Design review of a minibinder against PptA

The target was phenylpyruvate tautomerase PptA from Acidimicrobiales.

Target sequence: MGHFSCVIQDGGAAHAATGELERRLEELHGSHYPGESVSVSWRAVPEGYMFTEGRPSTSSIVACVVGHPTQLAEREAYMRGVCDIWTDVTGCTDHEVVVAVTEIDPM

Starting binder sequence: MSLSIEENIKILEKILKKTKSPEMMAIIDMLIALLKSGKLTKLEYIREIGGLMKVAPHKKPEPGSPEERINNGFNELSKIVLEEVKKAKEKKQ

All structures and binding changes described here were computed predictions, not laboratory measurements.

The first candidate carried the binder mutation A26→G, and predicted binding deteriorated sharply against the starting design. In the second helix, A26 had rested against target V7 and I61, whereas the glycine variant could not be placed reliably. Losing the methyl group probably cost both hydrophobic contact and helix stability.

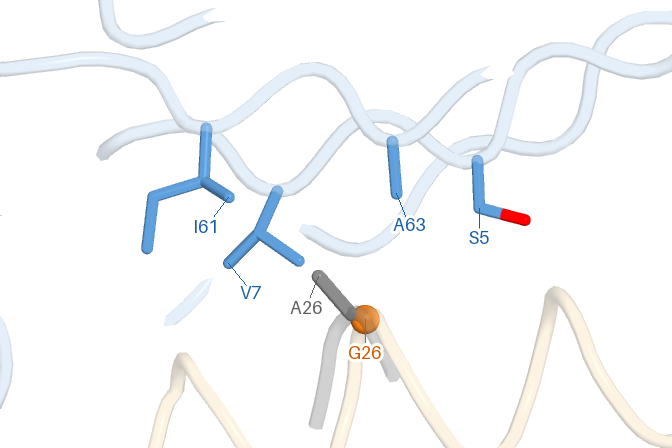
A26→G is shown with target S5, V7, I61 and A63, the old side chain in gray, the new in orange and target residues in blue. Throughout, dashed lines are the polar contacts of just the one model drawn; only those that persist from model to model count as bonds in the text.

With L16→R, interaction was predicted to be strongly disfavored relative to the start. L16, in the first helix, had lain against target R43, and no dependable binding arrangement emerged with arginine. Repulsion between the two positive charges was a plausible cause.

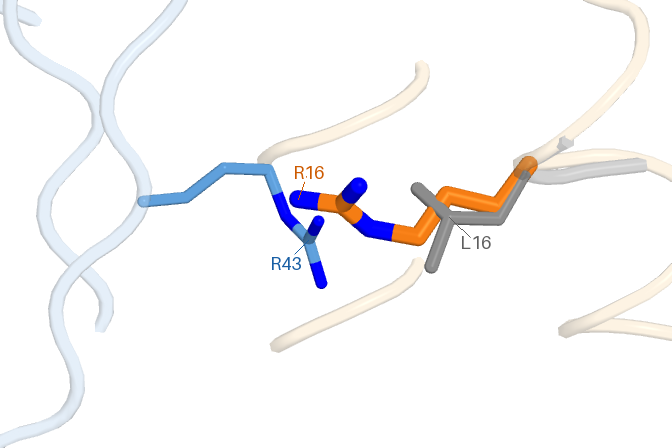
L16→R is shown beside target R43, with the variant overlaid on the earlier pose.

P22→Y gave worse computed binding than the start. Early in the second helix, proline had touched target Y49 and M50. Tyrosine kept both and added target V7, V45 and I61, but binder M25 lost target Y49, suggesting that the larger ring disturbed nearby packing.

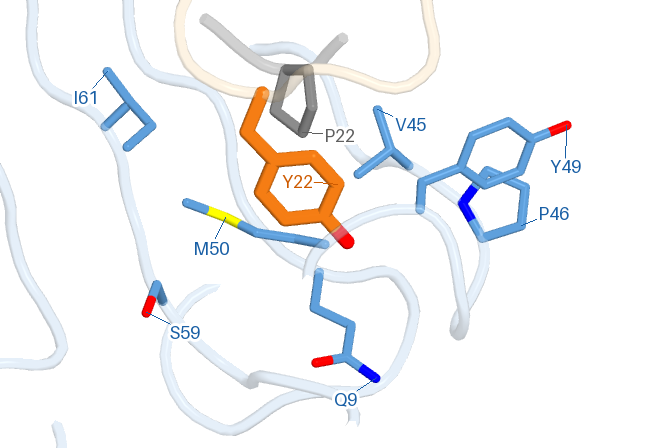
P22→Y is shown with target V45, Y49, M50 and I61.

In the modelled complex, A56→G bound more favorably than the start and was carried forward. Alanine, in the binder's strand, had only grazed target M79 and V99. Glycine formed a backbone hydrogen bond with that V99, perhaps because removing the methyl let the strands pair more closely. Binder K39, P57 and H58 also gained contacts with target I104, C83 and D94, respectively.

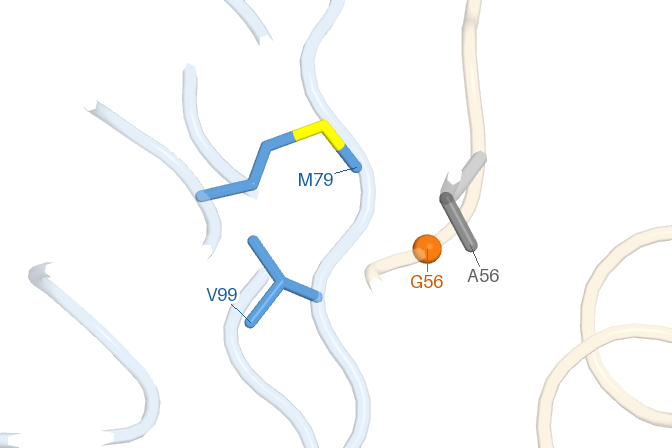
A56→G is shown with target M79 and V99.

The candidate with L34→W was expected to bind far less avidly than the best design so far. L34, in the second helix, had fitted against target V65 and I104, while tryptophan left the binder's placement uncertain. The indole was probably too bulky for this hydrophobic patch.

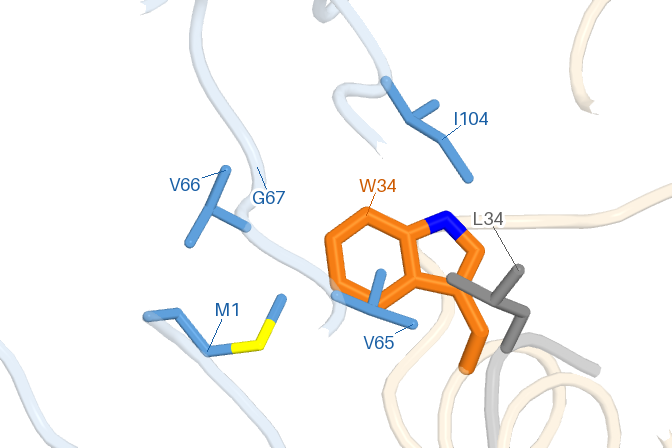
L34→W is shown with target M1, V65 and I104.

K54→H improved predicted binding and was kept alongside G56. Histidine preserved this strand position's contact with target R75 and its backbone hydrogen bond to target V101, and it added packing and a hydrogen bond with target E103. Those additions may explain the gain, as may the removal of a full positive charge beside the arginine.

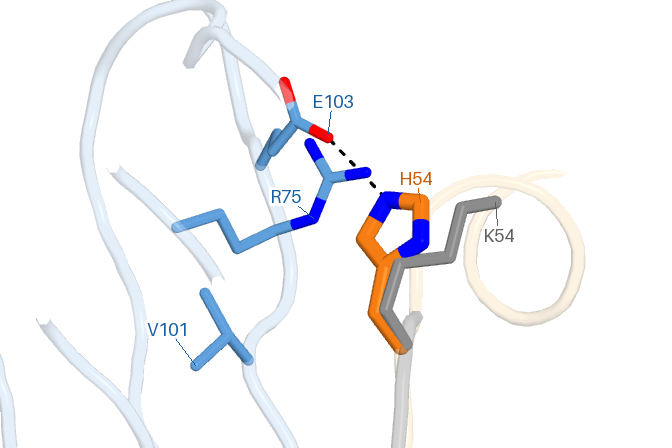
K54→H is shown with target R75, V101 and E103.

Under A26→M, modelled interaction was disfavored compared with the best design so far. Methionine retained alanine's contacts with target V7 and I61 and reached target A63, but binder M30 lost that same A63 and its backbone hydrogen bond to target S5. The longer side chain apparently crowded its neighbor one helical turn away.

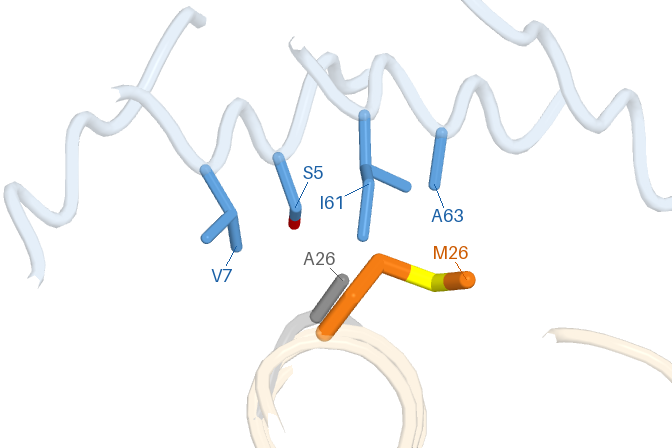
A26→M is shown with target S5, V7, I61 and A63.

For D29→T, the prediction was far worse than for the best design so far. D29, in the second helix, had formed a salt bridge with target R43, and the threonine variant had no trustworthy bound structure. Loss of the negative charge was the likely cause, possibly compounded by threonine's weak preference for helices.

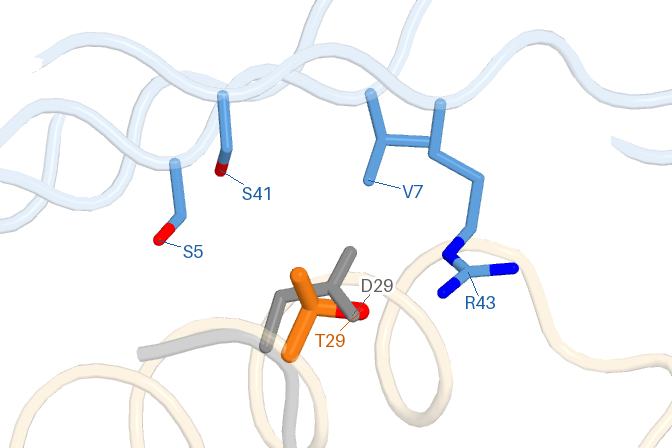
D29→T is shown with target S5, S41 and R43, overlaid on the earlier pose.

As modelled, D29→P bound much less favorably than the best design so far. The salt bridge gave way to glancing contacts with target H3, S5 and S41. The backbone hydrogen bond to target S5 moved from binder M30 to A26, while binder E23 and M30 lost target I61 and A63, respectively. Proline probably distorted the helix as well as removing the charge.

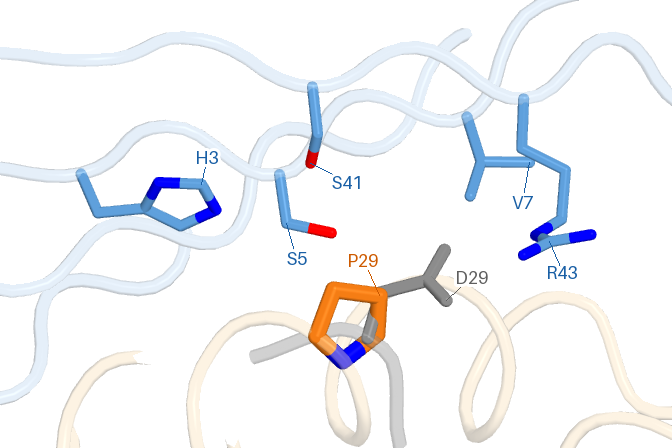
D29→P is shown with target H3, S5, S41 and R43.

The binder with I70→F was predicted to bind more avidly, and F70 joined H54 and G56 in the best design so far. In the fourth helix, isoleucine had touched target V98, whereas phenylalanine lay against target I61 and A100, where its broad ring seemed to suit the nonpolar surface. Elsewhere, binder L40 gained packing and T41 a backbone hydrogen bond with target M107, changes that the local contacts did not explain.

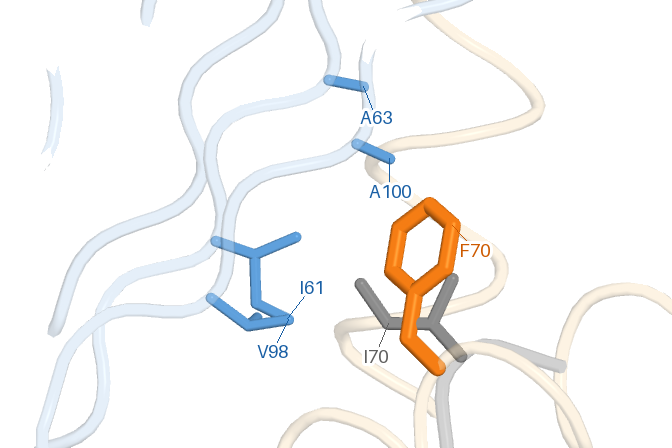
I70→F is shown with target I61, A63, V98 and A100.

With Y45→M, computed binding deteriorated against this updated design. Y45, in the third helix, had leaned on target M107, but methionine made no lasting target contact. Binder K39, L40 and T41 also lost their hold on that residue, suggesting that the ring helped keep the end of the target chain against the binder's loop.

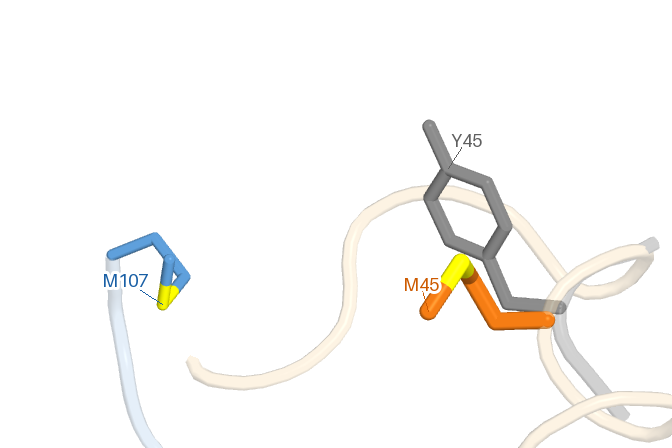
Y45→M is shown with target M107.

A26→Y was predicted to disfavor interaction heavily relative to the best design so far. Tyrosine kept target I61 and exchanged target V7 for S5 and A63. Despite some gains elsewhere, binder P22 lost target I61, binder M25 lost target V45, and binder M30 lost its hydrogen bond to target S5. Together with glycine and methionine, this pointed to a space sized for a methyl group.

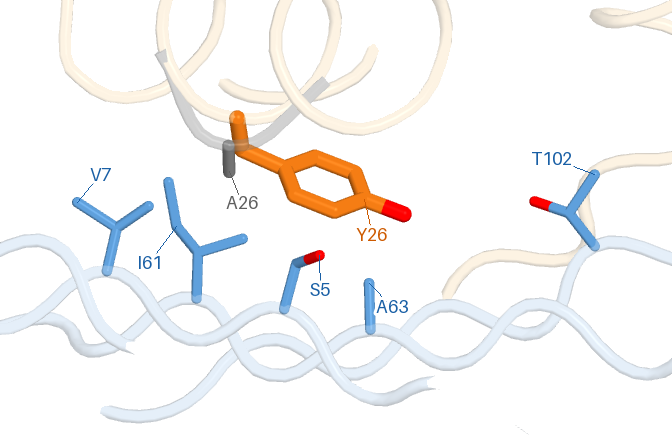
A26→Y is shown with target S5, V7, I61 and A63.

K39→V came out far worse in predicted binding than the best design so far. The loop lysine had touched target M1 and P106 and formed a backbone hydrogen bond with target M107. Valine contacted target I104 instead, and binder L40 and T41 both let go of target M107. The shorter side chain seemed unable to support the loop's pairing with the target's tail.

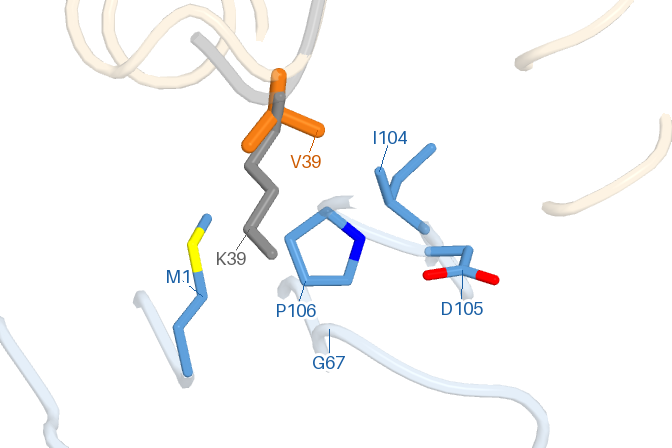
K39→V is shown with target M1, I104 and P106.

In the computed complex, M53→G bound much less favorably than the best design so far. M53, in the strand, had only brushed target A100, V101 and T102, yet glycine left no reliable docking arrangement. Such light contacts did not explain the size of the loss, though added flexibility may have unsettled the strand.

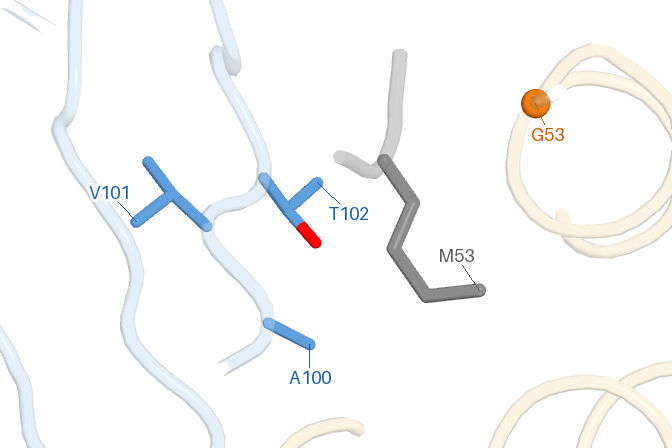
M53→G is shown with target A100, V101 and T102, overlaid on the earlier pose.

The F70→M candidate was expected to bind less avidly than the best design so far. Methionine kept phenylalanine's contact with target I61 but lost target A100. A flexible chain apparently spanned these two residues less well than a rigid ring.

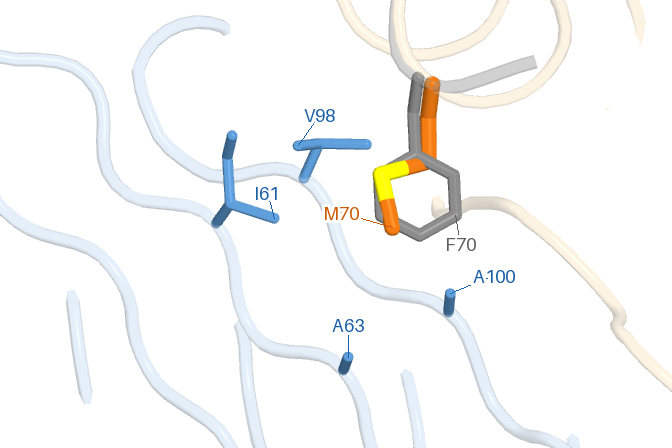
F70→M is shown with target I61, A63, V98 and A100.

When P22→Y was tried with H54, G56 and F70 in place, predicted binding held roughly steady, and the mutation was not adopted. Proline's contacts with target Y49, M50 and I61 were traded for packing against target V45 and a hydrogen bond to the backbone of target P46. Binder K20 and M25 lost packing, while F70 gained target V98. Gains and losses seemed to balance here, unlike in the starting design.

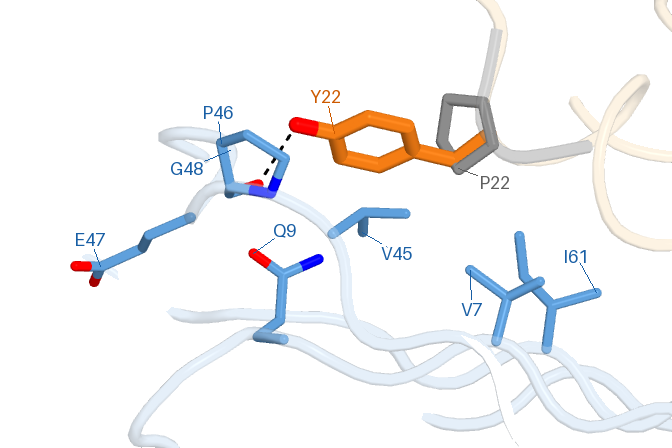
P22→Y is shown with target V45, P46 and I61.

Under P22→D, computed interaction was strongly disfavored against the best design so far. Proline had nestled among target Y49, M50 and I61, but the aspartate variant could not be positioned with confidence. Burying a charge in that largely nonpolar patch was probably costly.

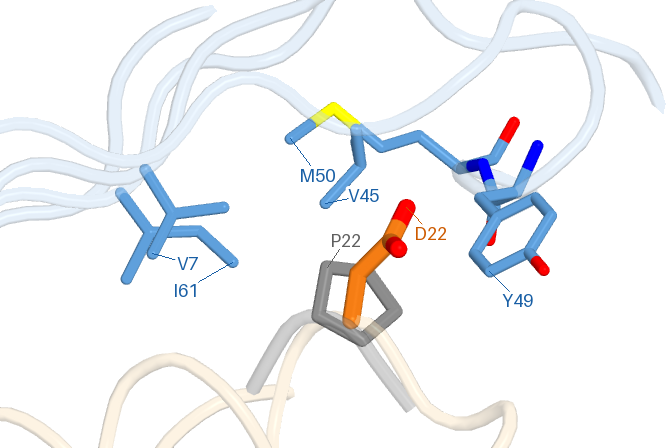
P22→D is shown with target Y49, M50 and I61, overlaid on the earlier pose.

Y45→N gave a worse prediction than the best design so far. Like methionine, asparagine lost tyrosine's contact with target M107 and found no stable replacement, and binder K39, L40 and T41 again released that residue. The same pattern with a nonpolar and a polar substitute suggested a need for tyrosine's size and shape.

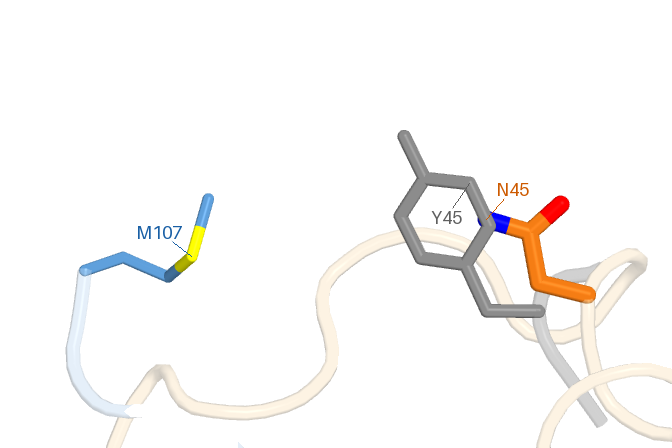
Y45→N is shown with target M107.

In the modelled complex, K39→N bound far less favorably than the best design so far. Like valine, asparagine exchanged target M1, P106 and M107 for I104, and binder L40 and T41 lost target M107 too. New contacts from binder P57 and H58 did not compensate. Both replacements were shorter than lysine and neutral, so the roles of length and charge remained unresolved.

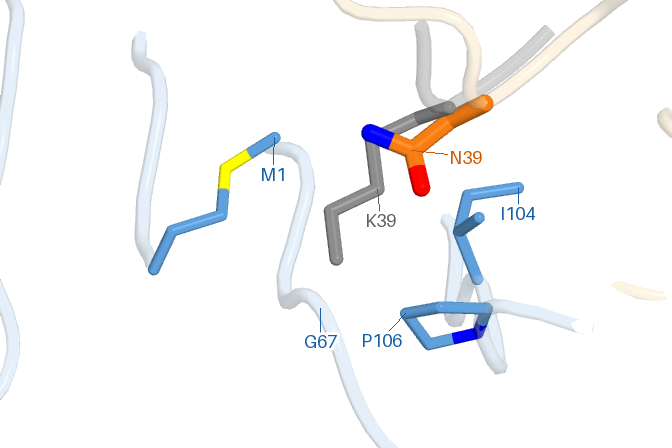
K39→N is shown with target M1, I104 and P106.

The best design overall combined K54→H, A56→G and I70→F. Its predicted binding was far better than that of the start, and its interface was modelled with confidence.

Final binder sequence: MSLSIEENIKILEKILKKTKSPEMMAIIDMLIALLKSGKLTKLEYIREIGGLMHVGPHKKPEPGSPEERFNNGFNELSKIVLEEVKKAKEKKQ

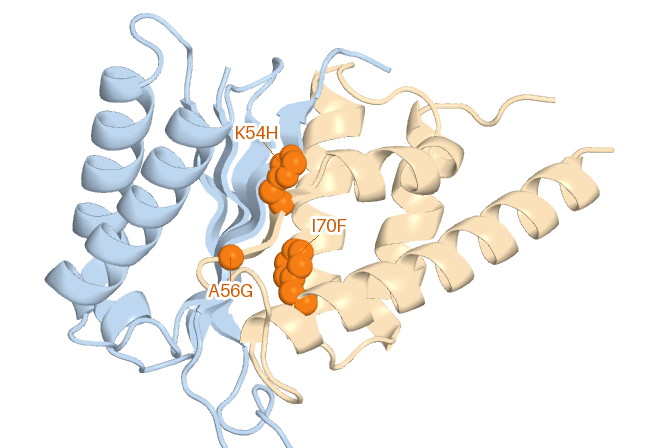
The final complex is shown with the target in pale blue, the binder in pale orange and the side chains that differ from the start as orange spheres.

The predictions favored a second helix closely fitted to the target's strands, with alanine at binder position 26 against target V7 and I61, and leucine rather than tryptophan at 34 against target V65 and I104. Target R43 was best served by binder D29 as a salt bridge partner and L16 as an uncharged neighbor. Proline suited binder position 22, where tyrosine was at best neutral. Along the binder's strand, the predictions favored retaining M53, with histidine at 54 to hydrogen bond with target E103 and glycine at 56 to pair with target V99. They also favored aromatic rings at binder position 70, across target I61 and A100, and at 45, which held target M107 together with the binder's K39 loop. The changes to avoid in the binder, by these predictions, were glycine at 26 or 53, added bulk at 26 or 34, arginine at 16, aspartate at 22, loss of the acid at 29, and smaller side chains at 39, 45 or 70.